Q: The target is the type II toxin-antitoxin system HicB family antitoxin from Microcystis.

Target sequence: MNPTTDDFNGFSINIFQDEERDWIAYLVEMPSVSAFADSPQTALNQLILAWEGVKESYRQHGEEIPHLAMTKN

Starting nanobody, numbered sequentially along the chain: EVQLVESGGGVVQPGGSLRLSCAASGFTLKYHQLYWYRQAAGIERELIASIQVGGKADYVDSVKGRFTISRDNSENTMYLQMNSLRAEDTGLYYCATVVAIDNQPRSVWGQGTLVTVSS

The predicted pose of the binder on its target:
Amino acid sequence: MNPTTDDFNGFSINIFQDEERDWIAYLVEMPSVSAFADSPQTALNQLILAWEGVKESYRQHGEEIPHLAMTKN
Amino acid sequence: EVQLVESGGGVVQPGGSLRLSCAASGFTLKYHQLYWYRQAAGIERELIASIQVGGKADYVDSVKGRFTISRDNSENTMYLQMNSLRAEDTGLYYCATVVAIDNQPRSVWGQGTLVTVSS
Repeated sequence: MNPTTDDFNGFSINIFQDEERDWIAYLVEMPSVSAFADSPQTALNQLILAWEGVKESYRQHGEEIPHLAMTKN
Repeated sequence: EVQLVESGGGVVQPGGSLRLSCAASGFTLKYHQLYWYRQAAGIERELIASIQVGGKADYVDSVKGRFTISRDNSENTMYLQMNSLRAEDTGLYYCATVVAIDNQPRSVWGQGTLVTVSS
């Protein structure tokens, strides 16, 4: 699966390998939403789970889920 | 200082149970997706369980139904309840997460706690 910015409410995804050889995936504009794994694909899959958990937290508190205002571009 | 510390490992017979703890300091676990990994001798470490910010858990097939990940946000601690242990579960168990340090996400790992399943 190749997630796009639409899967993350317009937020941009970055995936990189750090010096410890961990693959880190995160939302560039909201980097507290992040995940890691031993491969880039698994890191992305874990980021999808992390985003779902954050959305659920916003819903549980009655708050609007964040989105980046320029998603149509 | 950001730190994770595992505890609760030990020697147990097949079919037995252990509960591992992962205590966090320097950050609040509540806001982070959290992970348990394990590593047997001579093998690459393996992700076995994760828990989302909202509390939903995910497991690899080899531990599903036997292990339960949970967290207690008031104690800033994550747990792994391991039941029906098998010899294949022997290994060093790590907790881990990602923390933003100076606006840069970084992996944070504990030191590991050893679980030995033997008769």

A: Every structure and binding effect discussed here is a computational prediction, not a measurement.

Q: What does the first candidate, G54N+S107K, do?

A: It is predicted to boost binding and becomes the baseline. In binder CDR3, S107 hydrogen-bonds to target D22, whereas lysine forms salt bridges with target D18, E20 and D22, so a positive charge appears to suit this acidic patch. In CDR2, G54 only grazes the target, while asparagine rests against target G53 and E56. Binder Q33 and Y35 lose some contacts, and neither substitution can take sole credit for the gain.

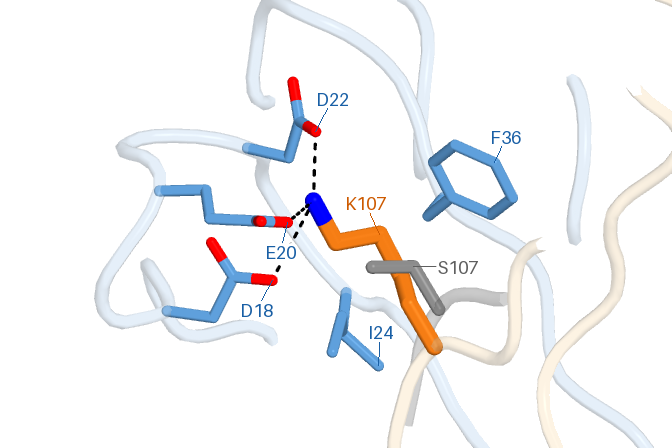
S107K near target D18, E20 and D22, with the old side chain gray, the new one orange and target residues blue. The close-ups each come from a single predicted structure, whose polar contacts are dashed; a bond that most other predictions lack is treated as absent in the text.

Q: What about Q33N+Y35L in CDR1?

A: This candidate comes out behind in the prediction. The shorter asparagine still touches target A50 but loses glutamine's hydrogen bonds, including one to target Q46. Leucine hardly reaches target F36, which the tyrosine lies against. Losing that aromatic contact is a plausible cause, though the two effects are not separated.

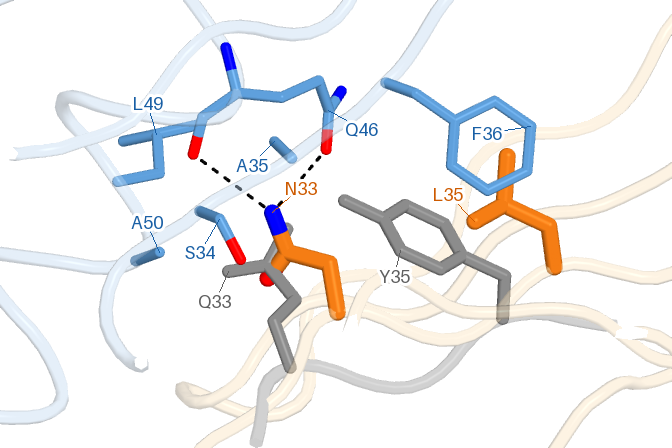
Q33N+Y35L with target F36, Q46 and A50.

Q: How does H32Y+P105M fare?

A: The predicted effect is positive, and both substitutions join the baseline. In CDR1, tyrosine settles against target S32, which histidine only brushes. In CDR3, methionine keeps proline's contacts with target F16 and Y26 and trades target I24 for P31. Its flexible, nonpolar chain may fit this hydrophobic patch well. Binder Q52 also gains a hydrogen bond to the backbone of target L49.

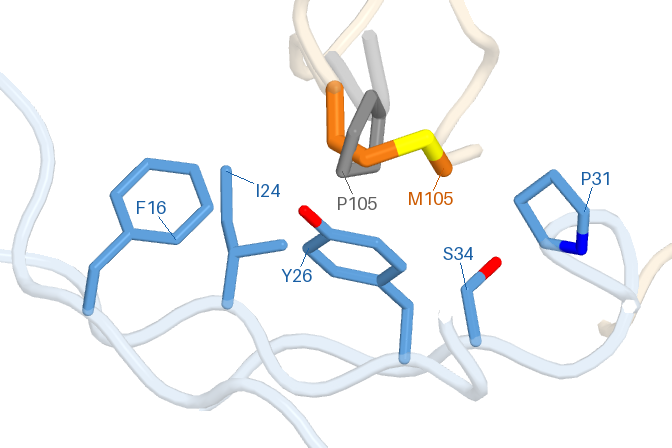
P105M with target F16, I24, Y26 and P31.

Q: And Q33Y+V98I?

A: It is predicted to bind far worse, so the baseline stands. Tyrosine preserves the hydrogen bond to target Q46 and the contact with A50. In CDR3, isoleucine keeps valine's contacts with target S34, A35 and F36 and adds I24, which binder K107 stops touching. These small shifts do not explain so large a drop, although the added bulk may crowd the interface.

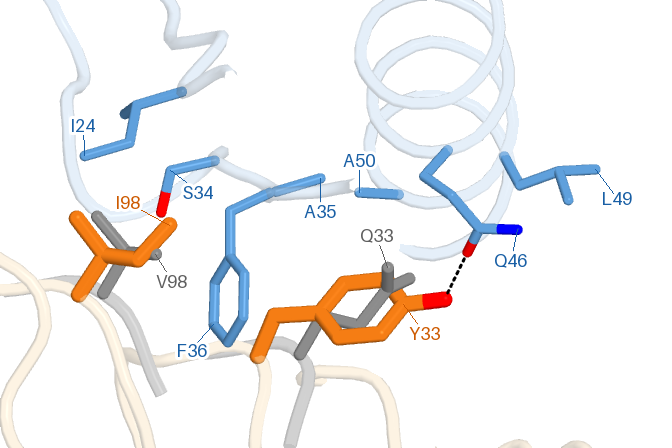
Q33Y+V98I with target I24, F36, Q46 and A50.

Q: What happens with V53T+N54H in CDR2?

A: The pair is predicted to diminish binding. Threonine exchanges valine's nonpolar contact with target V54 for hydrogen bonds to the backbone of target G53 and V54. Histidine retains asparagine's contacts with target G53, E56 and S57 and also bonds to the G53 backbone. The new bonds may not repay the cost of burying polar groups against this helix.

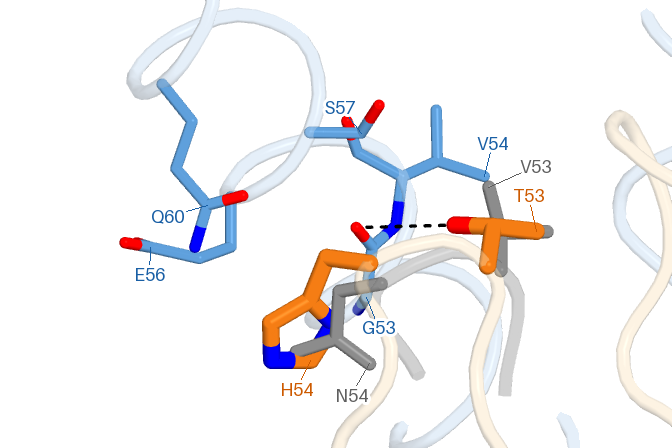
V53T+N54H with target G53, V54, E56 and S57.

Q: What is the prediction for M105F+K107H?

A: Its predicted effect is strongly negative. The binder cannot be placed reliably, so its new contacts are unknown. Histidine is shorter than lysine and mostly neutral, so it probably cannot sustain the salt bridges to target D18, E20 and D22. Phenylalanine also puts a rigid ring where methionine meets the hydrophobic patch.

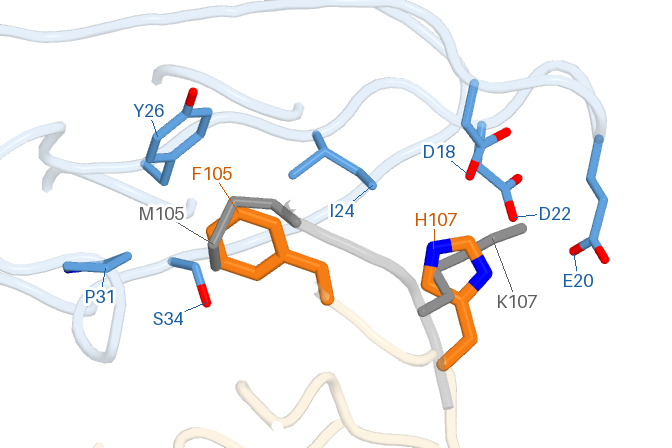
M105F+K107H with target D18, E20, D22, Y26 and P31.

Q: How about V53L+N54Q?

A: This candidate is predicted to bind worse. Leucine touches target V54 just as valine does. Glutamine gains a hydrogen bond to the backbone of target G53 but gives up asparagine's contact with target E56. Each side chain grows by a carbon, which hints that shorter residues fit better beside this helix.

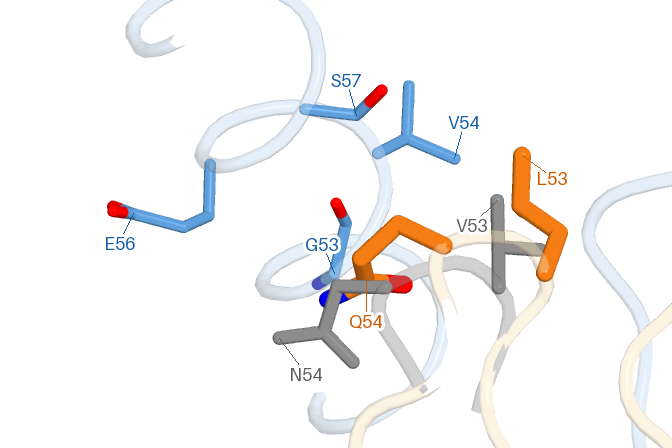
V53L+N54Q with target G53, V54, E56 and S57.

Q: Where does Q52R+M105L land?

A: It lands behind the baseline in the prediction. In CDR2, arginine stays against target L49 and reaches G53, but lacks glutamine's hydrogen bond to the L49 backbone. Leucine keeps target Y26 and P31 while losing F16, and binder K107 loses target I24. Thinner coverage of the hydrophobic patch may contribute.

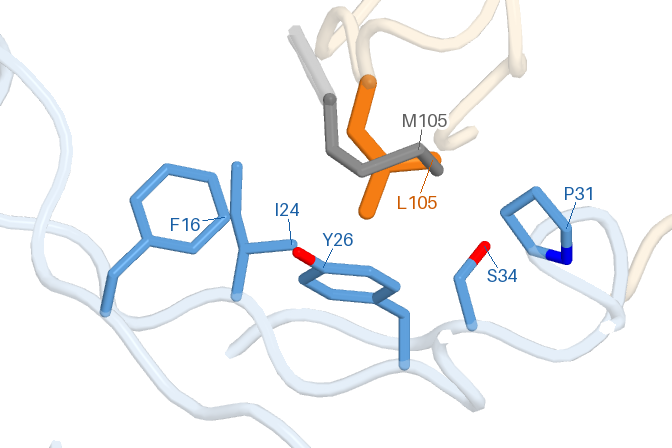
M105L with target F16, Y26 and P31.

Q: What does Y35Q+M105G do?

A: It is predicted to diminish binding sharply, and no dependable arrangement of the complex emerges. Glutamine replaces the ring that meets target F36, and glycine removes the side chain that meets target F16, Y26 and P31. Both hydrophobic sites probably suffer.

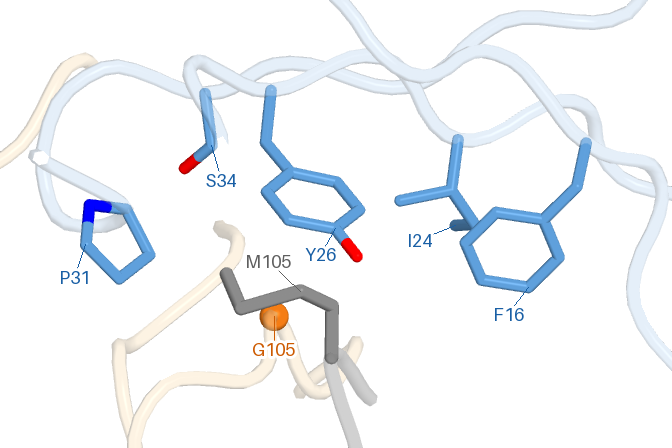
M105G with target F16, Y26 and P31.

Q: And Y35M+K107N?

A: This one comes out far behind in the prediction, with the binder's position too uncertain to describe contacts. Methionine is nonpolar but offers target F36 no aromatic ring, while neutral asparagine cannot form lysine's salt bridges with the acidic patch. Either loss could matter.

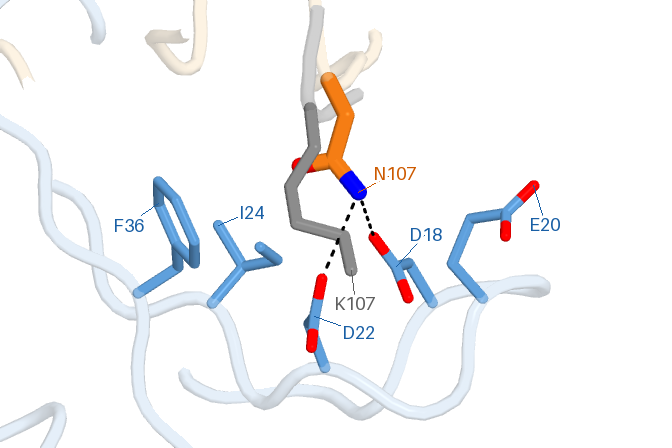
K107N with target D18, E20 and D22.

Q: What follows from Y32G+M105Y?

A: Predicted binding is much worse, and the modelled complex is unreliable. Glycine leaves no side chain to lean on target S32 and may loosen CDR1. Tyrosine at binder position 105 is bulkier and more polar than methionine, and may fit poorly among target F16, Y26 and P31.

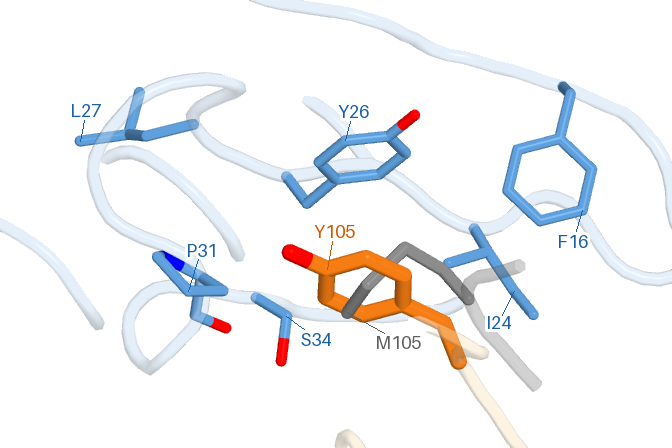
M105Y with target F16, Y26 and P31.

Q: How does A96R+M105G compare?

A: The predicted effect is heavily negative, with no trustworthy placement of the binder. Binder A96, in CDR3, sits against target F36, where a long, charged arginine may have no room. Glycine again removes methionine's hydrophobic contacts, so the blame cannot be divided.

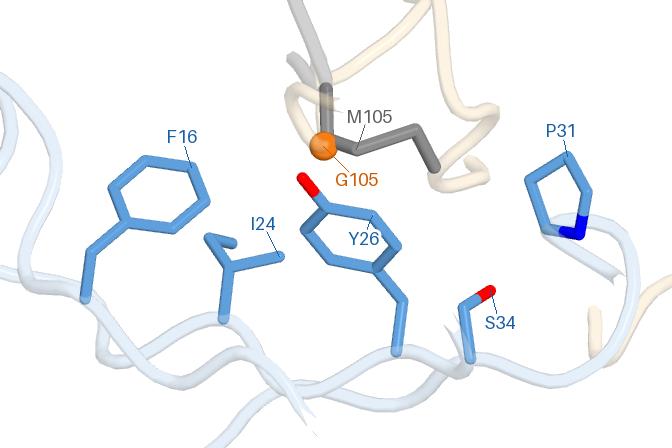
M105G with target F16, I24, Y26 and P31.

Q: What about Y35A alone?

A: It is predicted to diminish binding greatly, leaving the binder without a well-defined position. Alanine offers only a methyl group where tyrosine's ring meets target F36. With no second substitution involved, the loss belongs to binder position 35, which suggests that this ring anchors the interface.

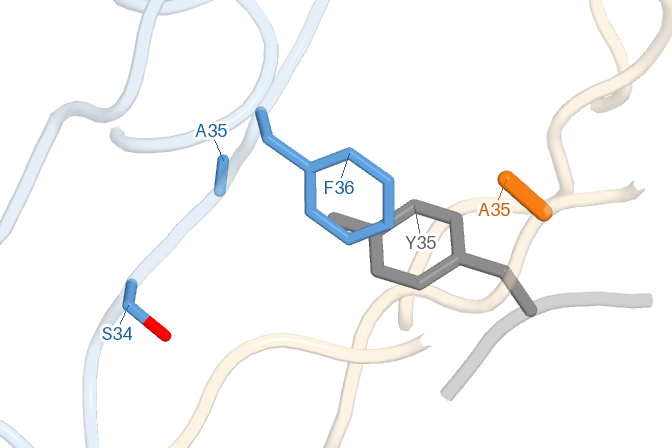
Y35A with target S34, A35 and F36.

Q: What happens with Y32H+K107S, which restores two starting residues?

A: It falls far behind in the prediction, and its contacts cannot be read with confidence. In earlier designs, histidine only skims target S32, and serine hydrogen-bonds to target D22 without any salt bridge. Giving up both the fuller contact and the charge pairing probably accounts for the drop.

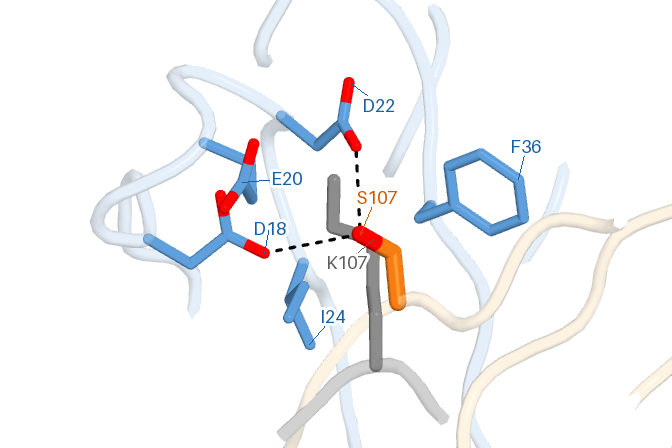
K107S with target D18, E20 and D22.

Q: And Q52M+V53F?

A: That pair is predicted to bind much worse. Methionine remains against target L49 but loses glutamine's hydrogen bond to its backbone. Phenylalanine spreads beyond valine's contact with target V54 onto G53 and S57. The lost bond or the ring's bulk may outweigh the wider contact.

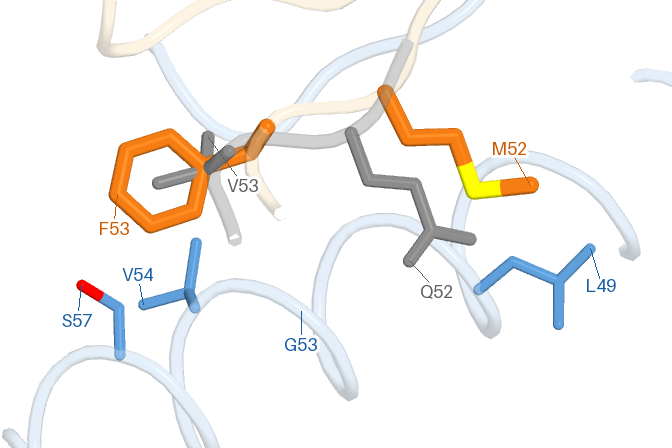
Q52M+V53F with target L49, G53, V54 and S57.

Q: How does Q33L+Y35W turn out?

A: Its predicted effect is negative. Leucine keeps the contact with target A50 but cannot hydrogen-bond to Q46. Tryptophan retains target F36 and adds A35, so an aromatic partner remains in place. The contacts do not clearly explain the decline.

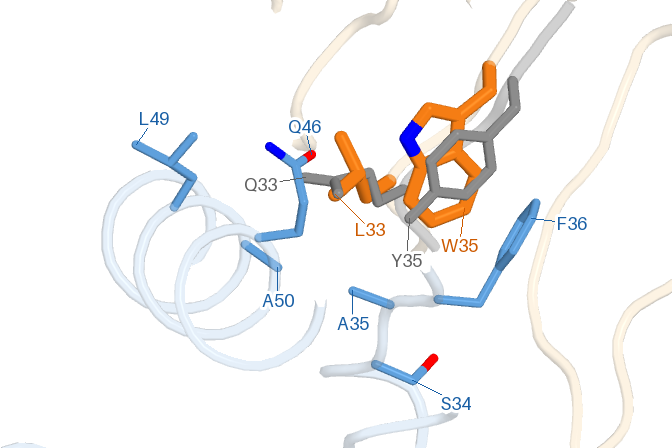
Q33L+Y35W with target A35, F36, Q46 and A50.

Q: What does M105F do by itself?

A: It is predicted to diminish binding. Phenylalanine keeps methionine's contacts with target F16, Y26 and P31 and adds I24 and S34. Elsewhere, binder V53 picks up target G53, while binder Y32 loses target S32. The rigid ring may shift how the binder sits, so touching more residues need not mean a better fit.

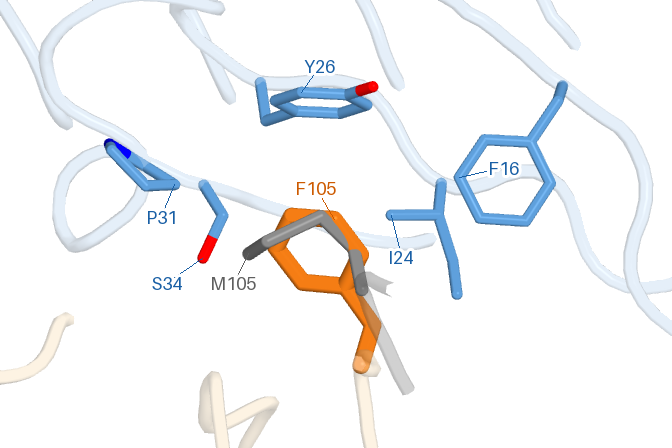
M105F with target F16, I24, Y26, P31 and S34.

Q: And the combination Y32H+M105F?

A: It comes out far behind the baseline in the prediction, with no reliable geometry to inspect. The drop exceeds that of M105F alone, suggesting that tyrosine serves better than histidine at binder position 32. Contact with target S32 may not be the whole reason, since M105F alone already loses it.

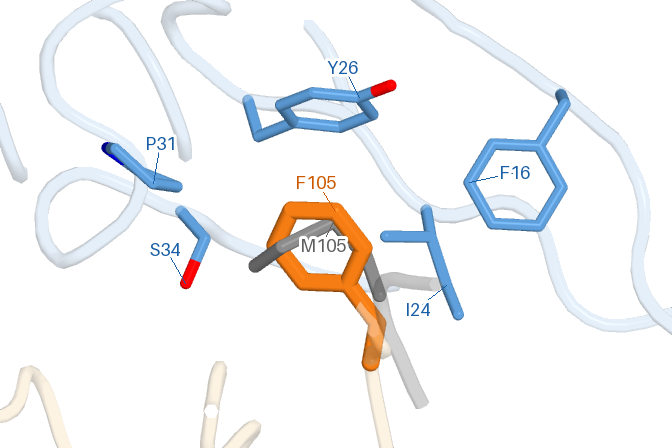
M105F with target F16, Y26 and P31.

Q: What about Q33T?

A: It is predicted to boost binding greatly and becomes the baseline. Glutamine hydrogen-bonds to target Q46 and lies against A50, whereas threonine only grazes target S34 and A50. Binder Q52 also loses its hydrogen bond to the backbone of target L49. These contacts do not explain the gain. Possibly a compact, beta-branched residue steadies the binder's local backbone or lets its neighbors sit more comfortably.

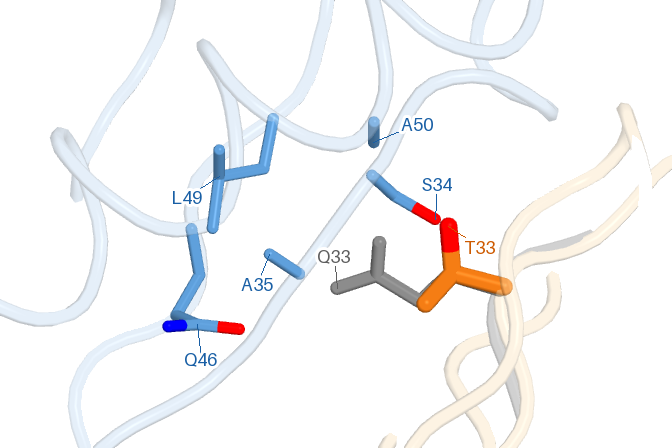
Q33T with target S34, Q46 and A50.

Q: Which design is best overall?

A: The one carrying H32Y+Q33T+G54N+P105M+S107K. It is predicted to bind far better than the starting nanobody, and its interface is modelled with confidence.

Final sequence: EVQLVESGGGVVQPGGSLRLSCAASGFTLKYYTLYWYRQAAGIERELIASIQVNGKADYVDSVKGRFTISRDNSENTMYLQMNSLRAEDTGLYYCATVVAIDNQMRKVWGQGTLVTVSS

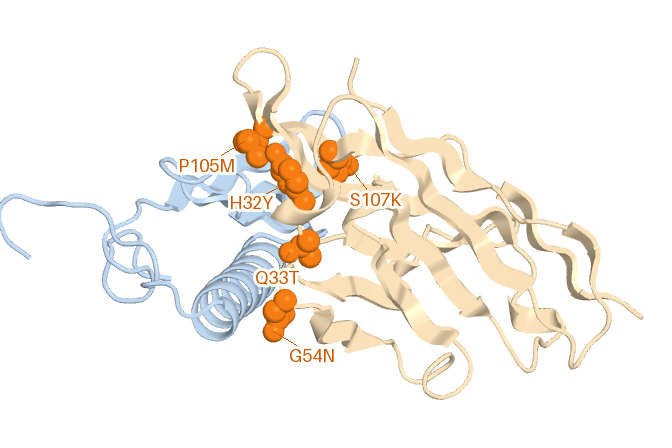
The whole final complex, with the target pale blue, the binder pale orange and side chains that differ from the start as orange spheres.

Q: What does this target want from a binder?

A: The predictions favor a largely hydrophobic cradle around target F36, formed by binder Y35, A96 and V98 with framework Y37 and W109. Tyrosine at 35 has the most direct support. They also favor a long, positive lysine at binder position 107 for target D18, E20 and D22, and a flexible, nonpolar methionine at 105 for target F16, Y26 and P31.

In CDR1, they favor tyrosine at 32, against target S32, and compact threonine at 33. In CDR2, the modestly sized binder residues Q52, V53 and N54 suit the target helix from L49 to S57.

The predictions disfavor removing the ring at binder position 35 or placing phenylalanine at 105. Candidates that lose the charge at 107, strip the side chain at 32 or 105, or add bulk in CDR2 or at 96 or 98 also fall behind, though that evidence comes from paired substitutions. Extra contacts and hydrogen bonds alone are a poor guide to predicted binding here.